The target is a bacterial Lrp/AsnC family transcriptional regulator.

Target sequence: MAISAYIFVECIQGKALEVNRKLAQIEGVKQSHVVTGPIDVIAFVDAADINLLGKFVVEKIQSIGGVLRTSTNIVTQ

Starting antibody Fv: VH: EVQLVESGGGLVKPGGSLKLSCAASGFTFSKYWMSWVRQTPEKRLEWVAMIFADEDETYYPDSVKGRFTISRDNAKNTLYLQMSSLRSEDTAMYYCAREDGSEGLDYWGQGTLVTVSA VL: DIQMTQSPASQSASLGESVTITCLASQTIYKALAWYQQKPGKSPQLLIYAASKLADGVPSRFSGSGSGTKFSFKISSLQAEDFVSYYCQQDLFSEKTFGGGTKLEIK

Backbone model:
Amino acid sequence: MAISAYIFVECIQGKALEVNRKLAQIEGVKQSHVVTGPIDVIAFVDAADINLLGKFVVEKIQSIGGVLRTSTNIVTQ
Amino acid sequence: EVQLVESGGGLVKPGGSLKLSCAASGFTFSKYWMSWVRQTPEKRLEWVAMIFADEDETYYPDSVKGRFTISRDNAKNTLYLQMSSLRSEDTAMYYCAREDGSEGLDYWGQGTLVTVSA
Amino acid sequence: DIQMTQSPASQSASLGESVTITCLASQTIYKALAWYQQKPGKSPQLLIYAASKLADGVPSRFSGSGSGTKFSFKISSLQAEDFVSYYCQQDLFSEKTFGGGTKLEIK
Repeated sequence: MAISAYIFVECIQGKALEVNRKLAQIEGVKQSHVVTGPIDVIAFVDAADINLLGKFVVEKIQSIGGVLRTSTNIVTQ
Repeated sequence: EVQLVESGGGLVKPGGSLKLSCAASGFTFSKYWMSWVRQTPEKRLEWVAMIFADEDETYYPDSVKGRFTISRDNAKNTLYLQMSSLRSEDTAMYYCAREDGSEGLDYWGQGTLVTVSA
Repeated sequence: DIQMTQSPASQSASLGESVTITCLASQTIYKALAWYQQKPGKSPQLLIYAASKLADGVPSRFSGSGSGTKFSFKISSLQAEDFVSYYCQQDLFSEKTFGGGTKLEIK
């Protein structure tokens, strides 16, 4: 069954918009938005399973220049 | 298979204009940022233009700003570079390249040669 | 403007040896650095992205390291096909800057 998650992304100061635009190119990212507060971007993602989520979505997000840290929050309901 | 095929290069006099095309296939063109990169006779690689996937936002280095215009037609899977006010230093092999958001310029075409000579 | 200083411009080496190529960025690019190989008469090919991650299909004898302003690219156990040109490129945001290139020649 497919897995969905919210990825919370912290970015270099002033670079959240460009990071968000790069996120939109990643297969599996369904929505993403620049937000206020301590987290800079929240992305809604899906993948076929947890292994593919980690390797093909989360790792790609973490490789974007300007991403400082990510937190993966898997949807359970 | 990802393919990028440039065309439209040729010999042009200084002050002239030329329009390059890049036909894309084997991927969802509209989801990728695209760039033009040139290689001078001295073998230096120089980025000359970038365009966002589904927005008209474009970026250029100062060396070509105001003279070059990158554009795309997502319905035709084609990238363009309109060059004007060409100078001898614009002589180069021009490549189109696909940008993966996390992996840099992951696929390049074979290039099209532009020669600017009196 | 982020300038990339690549060294050396040329390097001689023998089959089976290892070589290291360096790129220096004029300001921090974190880990947003790519390495490309270019064979004569061909377009560049991506080898390494995010400073150290191998692109698909790239042999493990290629490796990259570094972050911030100093980056290294290493080829272990040189093969005949490796005696070609290599370029680094910063890829932090929308601007892209290439190093001057390194031509690797067989001794």

All structures and changes in binding described here are computer predictions, and none has been checked by experiment.

## Step 1: Glutamine in CDR-H2

What does H:Ala53Gln do? (H: and L: mark the antibody's heavy and light chains, each numbered sequentially; target residues have no prefix.)

Predicted binding is improved. The starting antibody has no reliable modelled position on the target, but this variant does. H:Gln53 rests against Arg21, in a target helix, and hydrogen-bonds to its backbone. A longer, polar side chain may supply an anchor that alanine cannot. This becomes the best design so far.

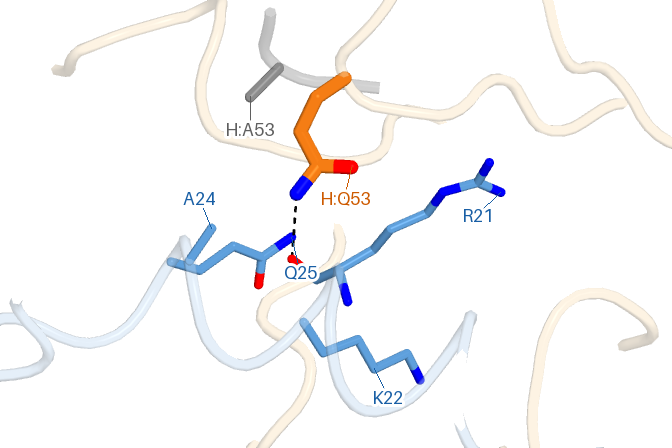
H:Ala53Gln near Arg21, Lys22 and Gln25, with the old side chain in gray, the new one in orange and target residues in blue. Each close-up shows one of several predicted models, with close polar atoms joined by dashes; some don't hold up in repeat predictions, and the text doesn't count them.

## Step 2: A methyl group in CDR-H3

How does H:Gly101Ala fare?

It leaves predicted binding essentially unchanged. Alanine keeps glycine's backbone hydrogen bond to Gln25 and nestles against Lys22, Gln25 and Ile64. H:Ser102 gains a hydrogen bond to the Lys60 backbone but leaves Ser63, H:Glu103 loses its salt bridge to Lys60, and L:Leu92 parts from Gly65. Gains and losses seem to cancel, and glycine stays.

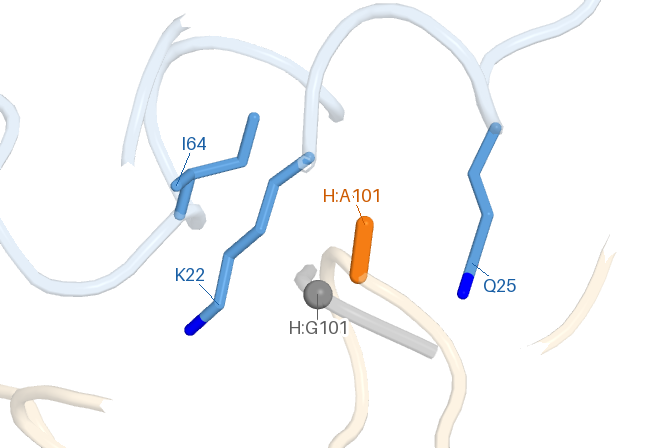
H:Gly101Ala beside Lys22, Gln25 and Ile64.

## Step 3: Across the heavy-chain loops

What if H:Gly101Ala comes together with H:Trp33Asp and H:Phe52Tyr?

Predicted binding is greatly improved. In CDR-H1, tryptophan lay against Arg21 and Lys22; aspartate instead forms a salt bridge with Arg21 and a hydrogen bond with Gln25. H:Tyr52 keeps the ring contact with Arg21, while H:Ala101 touches Lys22 and Gln25. H:Gln53 moves its hydrogen bond to Gln25, H:Ser102 bonds to the Lys60 backbone, L:Leu92 reaches Ile12, and H:Glu57 gives up its salt bridge to Arg21.

A small acid plausibly suits this basic, polar patch better than a bulky ring, although its contribution is not isolated. All three substitutions carry forward.

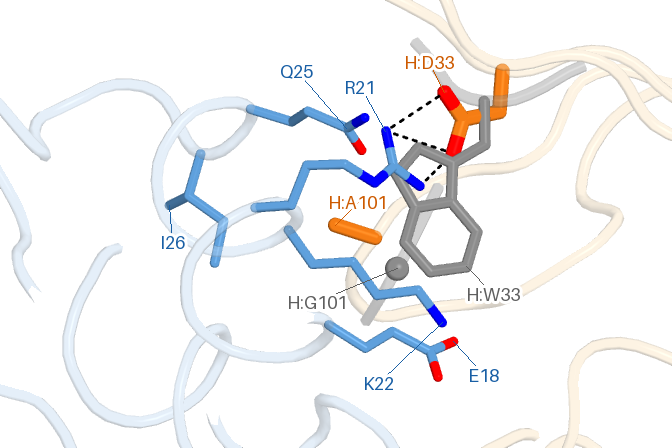
H:Gly101Ala and H:Trp33Asp with Arg21, Lys22 and Gln25.

## Step 4: Charges on both chains

What follows from H:Ala101Asp, L:Tyr30Arg and L:Tyr49Arg?

Predicted binding is sharply reduced, and the antibody can no longer be placed reliably. Previously, H:Ala101 met Lys22 and Gln25, L:Tyr30 in CDR-L1 covered Ile12 and Leu68, and the framework residue L:Tyr49 lay against Ser63. Charged groups are costly to bury, so arginine beside the hydrophobic Ile12 and Leu68 is one suspect. The substitutions are dropped.

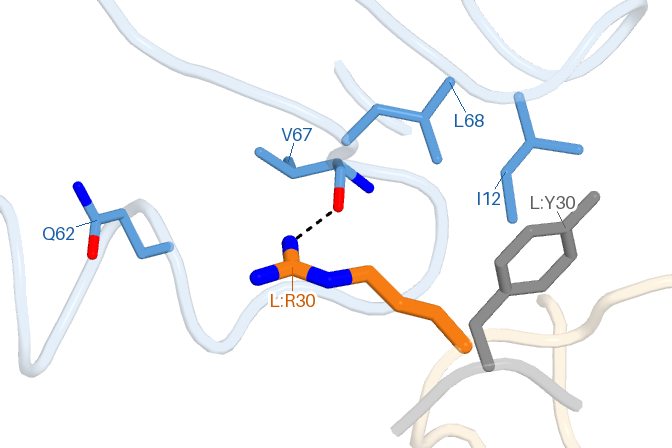
L:Tyr30Arg near Ile12, Val67 and Leu68.

## Step 5: An amide, a leucine and an acid

How do H:Asp33Asn, H:Ala101Leu and L:Tyr30Glu work together?

They greatly reduce predicted binding, leaving no trustworthy model of the complex. Asparagine lacks the charge that paired with Arg21, leucine needs more room beside Lys22 and Gln25, and glutamate puts a charge where a ring met Ile12 and Leu68. Any of these could be responsible, and none is kept.

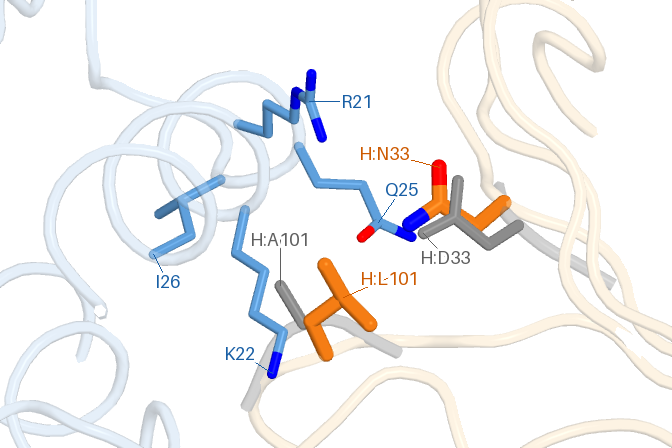
H:Ala101Leu and H:Asp33Asn near Arg21, Lys22 and Gln25.

## Step 6: A hydroxyl in CDR-H3

What is the effect of H:Ser102Ala?

Predicted binding is about unchanged. Alanine still sits against Lys60 but lacks serine's hydrogen bond to that residue's backbone. The bond therefore appears to contribute little, perhaps because water is an equally good partner. The best design so far retains serine.

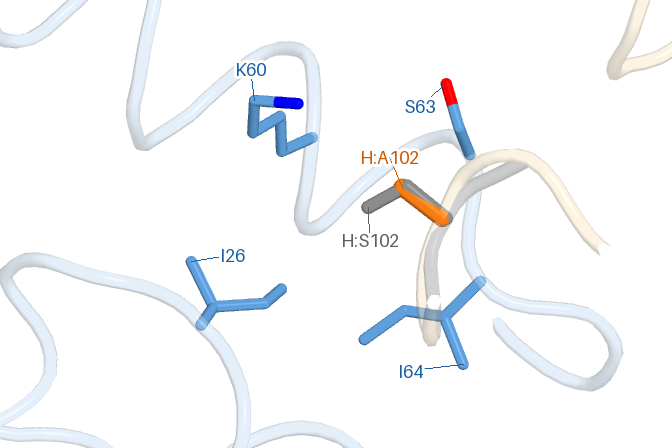
H:Ser102Ala with Lys60, Ser63 and Ile64.

## Step 7: Hydrophobic side chains in CDR-L3

What happens with L:Asp91Phe, L:Leu92Phe and L:Phe93Met, plus H:Tyr52Phe?

The result is much reduced predicted binding. The antibody shifts on the target. L:Asp91 only grazed Gly65, and its replacement only grazes Lys15. L:Phe92 keeps leucine's contacts with Ile12 and Lys15 but not Gly65, and L:Met93 loses the contact with Lys15. H:Phe52 still meets Arg21.

Farther away, H:Ser102 leaves Lys60 and L:Tyr49 leaves Ser63. Extra bulk in CDR-L3 may be levering the antibody off that helix. The set is discarded.

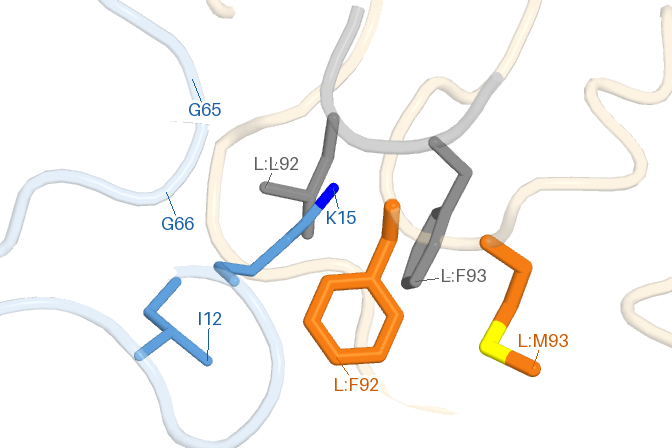
L:Leu92Phe and L:Phe93Met near Ile12, Lys15 and Gly65.

## Step 8: Larger rings on the light chain

Where do L:Tyr30Trp, L:Tyr49Trp and L:Leu92Phe lead?

Predicted binding is reduced by a wide margin. The tryptophans touch the same residues as the tyrosines did: Ile12 and Leu68 for position 30, Ser63 for position 49. L:Phe92 again misses Gly65, while L:Ala50 loses Ser63 and L:Phe93 loses Lys15. The larger rings find no new partners and may push their neighbours away, so they are not adopted.

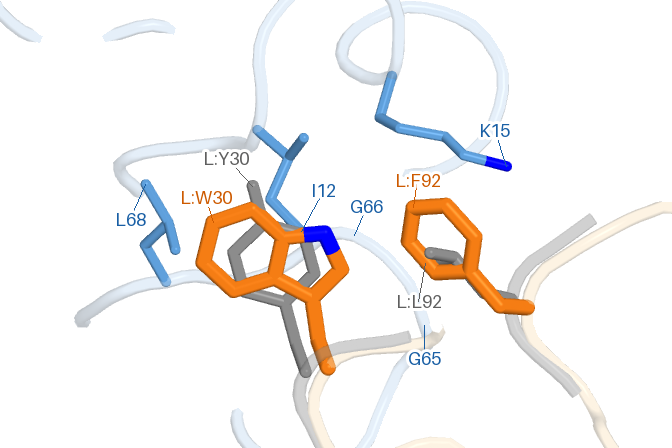
L:Leu92Phe and L:Tyr30Trp with Ile12, Lys15, Gly65 and Leu68.

## Step 9: Around Arg21 and Lys60

How does the design respond to H:Asp33Phe, H:Tyr52Arg and H:Ser102Val?

Its predicted binding is strongly reduced. H:Phe33 lies against Glu18, Arg21 and Lys22, without aspartate's salt bridge or hydrogen bond. H:Arg52 pairs with Glu18 but brings a positive charge close to Arg21, where tyrosine fitted. H:Val102 touches Lys60 and Ser63 and lacks serine's hydrogen bond.

H:Asp54 picks up a salt bridge to Arg21 and H:Gln53 bonds to the Arg21 backbone instead of Gln25, while L:Tyr49 and L:Ala50 lose Ser63. The new salt bridges apparently cannot offset the disruption, and the variant is set aside.

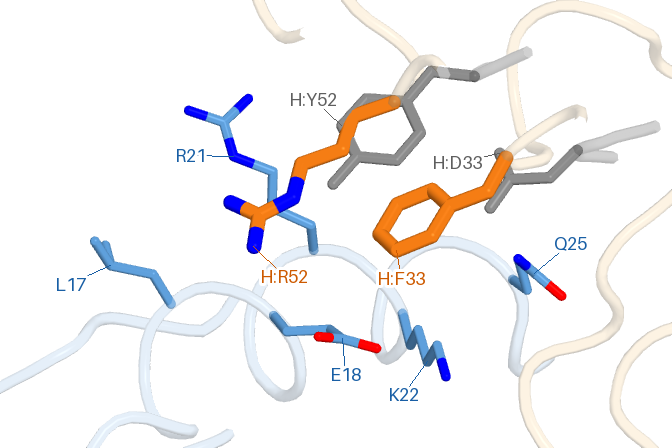
H:Asp33Phe and H:Tyr52Arg beside Glu18, Arg21, Lys22 and Gln25.

## Step 10: Aromatic swaps

What comes of H:Ser102Tyr, L:Tyr30Phe and L:Tyr49His?

Predicted binding is greatly reduced, with no dependable placement of the antibody. Tyrosine may be too large for serine's spot against Lys60. However, the ring facing Ile12 and Leu68 also loses its hydroxyl, and the one facing Ser63 becomes smaller, so the cause remains open. The best design so far stands.

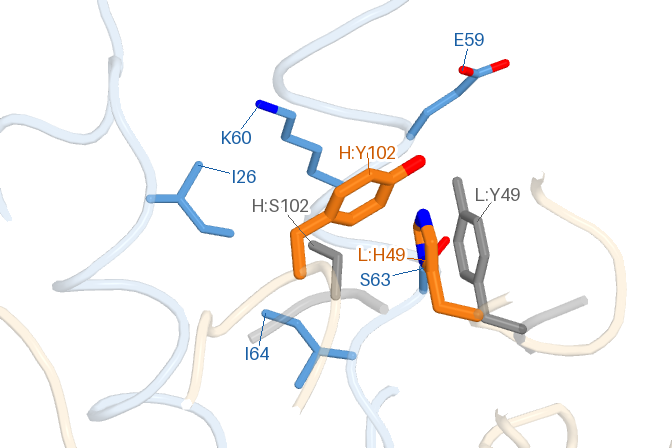
H:Ser102Tyr and L:Tyr49His near Glu59, Lys60 and Ser63.

## Step 11: Substitutions in three loops

What do H:Asp54Glu, L:Lys53Arg, L:Phe93Glu and L:Ser94Ile do together?

They improve predicted binding. In CDR-L2, arginine preserves lysine's salt bridge to Glu59 and hydrogen bond to Ser63, and also fits closely against Glu59. L:Glu93 forms a salt bridge with Lys15, which phenylalanine merely touched. H:Glu54 has no lasting target contact and L:Ile94 only brushes Glu18, just like their predecessors. L:Leu92 loses touch with Ile12.

The contacts suggest that L:Arg53 and L:Glu93, each facing an opposite charge, supply the benefit, though neither is tested alone. All four substitutions enter the best design so far.

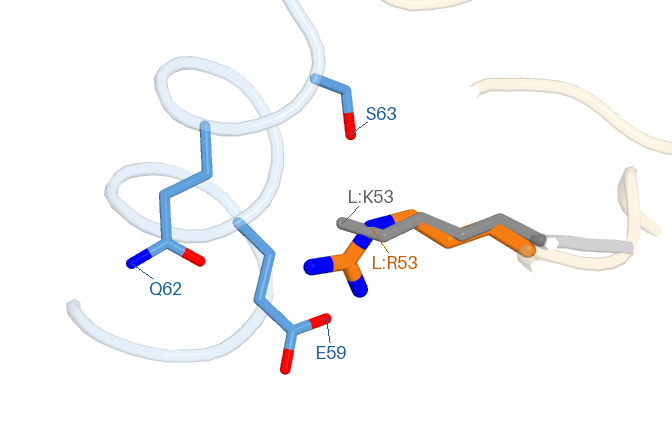
L:Lys53Arg with Glu59, Gln62 and Ser63.

## Step 12: A longer acid in CDR-H1

How does H:Asp33Glu compare?

Predicted binding is reduced. Aspartate holds Arg21 and Gln25 despite the like charge of nearby Glu18, whereas glutamate only skims Arg21, Lys22 and Gln25. H:Tyr52 loses a hydrogen bond it makes to Glu18 in the best design so far, and H:Gln53 lets go of Gln25. H:Glu57 pairs with Arg21 and H:Ala101 engages Gln25, seemingly without making up the loss.

The charge is the same, so this lone substitution points to side-chain length: one extra carbon probably misplaces the carboxylate. Aspartate stays.

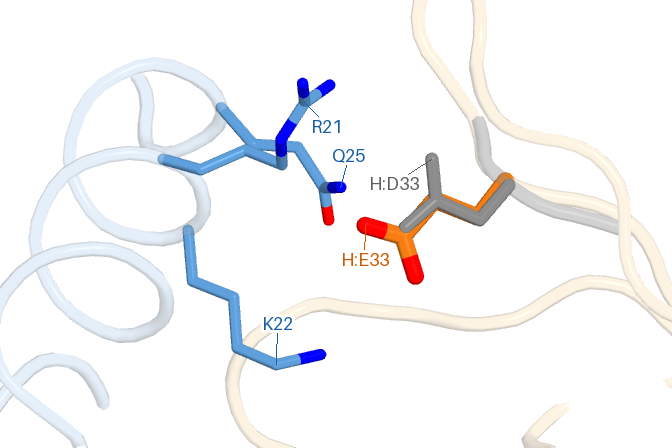
H:Asp33Glu beside Arg21, Lys22 and Gln25.

## Step 13: Polar groups in CDR-H2 and CDR-H3

What is the outcome of H:Tyr52Phe, H:Ala101Ser and H:Ser102Asp?

Predicted binding is heavily reduced. H:Phe52 still touches Arg21 but has no hydroxyl for Glu18. H:Ser101 adds Gln25 to alanine's contact with Lys22. H:Asp102 trades the hydrogen bond to the Lys60 backbone for a salt bridge with that lysine, and also meets Ser63 and Ile64.

The contacts alone do not explain so large a drop, though the missing hydroxyl or the cost of burying polar groups might contribute. None of these substitutions is retained.

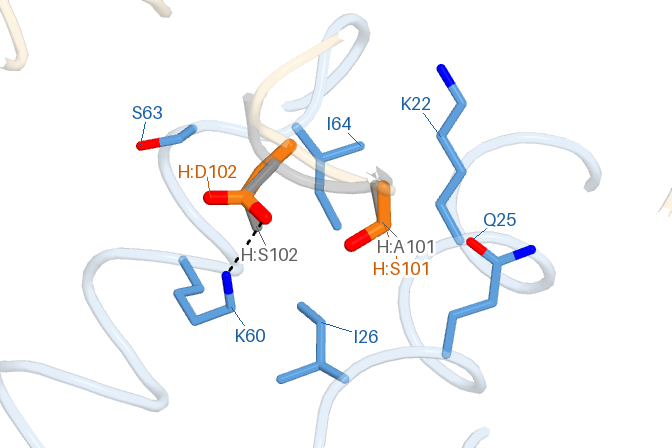
H:Ser102Asp and H:Ala101Ser with Lys22, Gln25, Lys60 and Ile64.

## Step 14: A shorter side chain in CDR-L3

What does L:Leu92Ala change?

Predicted binding is reduced. Leucine leans on Lys15, while alanine makes only a backbone hydrogen bond to it. The neighbouring L:Glu93 also loses its salt bridge to Lys15. Leucine may therefore help hold the flexible lysine where the glutamate can reach it, and it remains in the design.

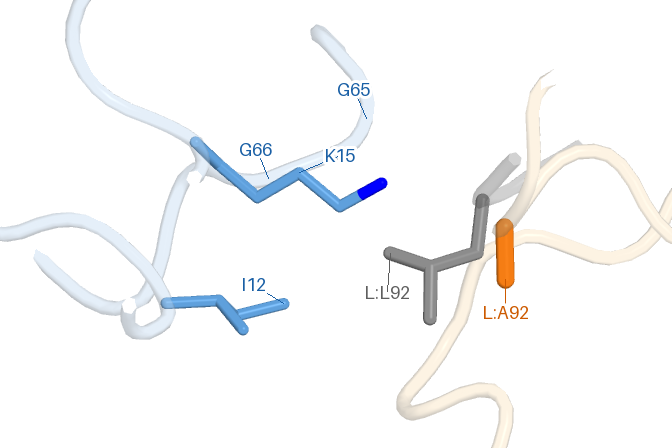
L:Leu92Ala near Ile12, Lys15 and Gly65.

## Step 15: Larger side chains on the heavy chain

How do H:Tyr52Trp, H:Ala101Leu and H:Ser102Arg fare?

Predicted binding is greatly reduced, and no convincing complex emerges. Tryptophan removes the hydroxyl that reached Glu18 and enlarges the ring beside Arg21. Leucine and arginine replace small residues that sat against Lys22 and Lys60. Crowding is plausible, but it cannot be pinned on one position. The variant is dropped.

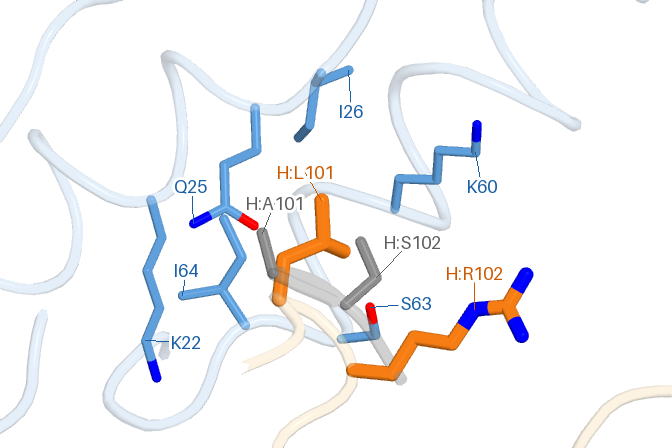
H:Ala101Leu and H:Ser102Arg near Lys22, Ile26 and Lys60.

## Step 16: Arginine in CDR-H3

What does H:Ser102Arg do on its own?

This single substitution sharply reduces predicted binding. Arginine touches Ile26 and Lys60, loses serine's hydrogen bond and puts its positive charge beside the lysine's. H:Asp33 loses its bond to Gln25, H:Tyr52 its bond to Glu18, and L:Tyr49 its contact with Ser63. L:Arg53 and L:Leu92 make small gains at Ser63 and Lys15.

Alanine was tolerated here, so bulk and charge repulsion are likelier causes than the missing hydrogen bond to Lys60. Serine is kept.

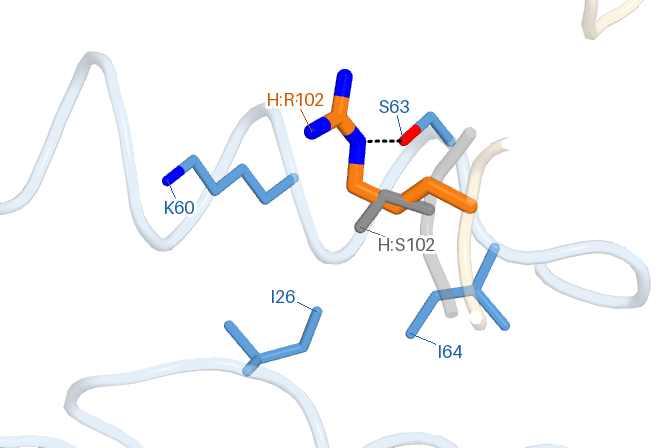
H:Ser102Arg with Ile26, Lys60, Ser63 and Ile64.

## What this target favors

The best design overall comes from step 11, with a confidently modelled interface and predicted binding greatly improved over the start. It carries H:Trp33Asp, H:Phe52Tyr, H:Ala53Gln, H:Asp54Glu, H:Gly101Ala, L:Lys53Arg, L:Phe93Glu and L:Ser94Ile.

Its sequence: VH: EVQLVESGGGLVKPGGSLKLSCAASGFTFSKYDMSWVRQTPEKRLEWVAMIYQEEDETYYPDSVKGRFTISRDNAKNTLYLQMSSLRSEDTAMYYCAREDASEGLDYWGQGTLVTVSA VL: DIQMTQSPASQSASLGESVTITCLASQTIYKALAWYQQKPGKSPQLLIYAASRLADGVPSRFSGSGSGTKFSFKISSLQAEDFVSYYCQQDLEIEKTFGGGTKLEIK

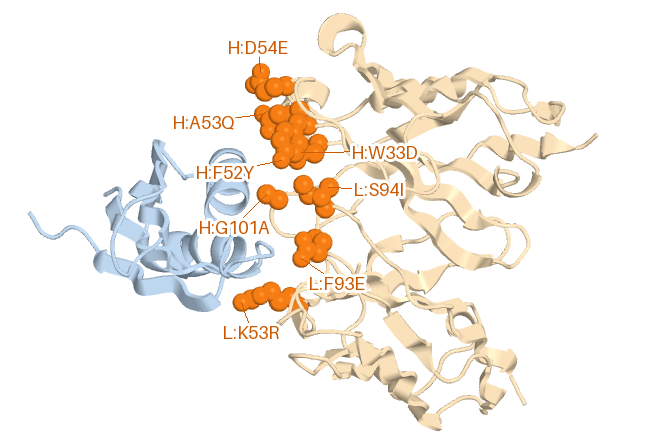
The whole final complex, with the target in pale blue, the binder in pale orange and side chains that differ from the start as orange spheres.

Along the helical face bearing Glu18, Arg21 and Gln25, the predictions favor precisely placed polar groups. H:Asp33 provides a short acid for Arg21 and Gln25, H:Tyr52 a ring for Arg21 and a hydroxyl for Glu18, and H:Gln53 an amide for Gln25. Facing Lys22 and Lys60, they favor small, uncharged residues: alanine or possibly glycine at H:101, and serine or alanine at H:102.

On the light chain, they favor complementary charges, with L:Arg53 at Glu59 and L:Glu93 at Lys15, supported by L:Leu92. L:Tyr30 covers Ile12 and Leu68, while L:Tyr49 and L:Ala50 meet Ser63. Every variant replacing either tyrosine has much weaker predicted binding, though always with other substitutions present.

The clearest things to avoid, according to the models, are lengthening the acid at H:33, trimming L:Leu92 to alanine and placing arginine at H:102. The combined substitutions also caution against extra bulk in CDR-H3, larger light-chain rings and charges beside Ile12 and Leu68. A new salt bridge is no guarantee of better predicted binding, and the favored designs match the target's charges with side chains that also fit the space.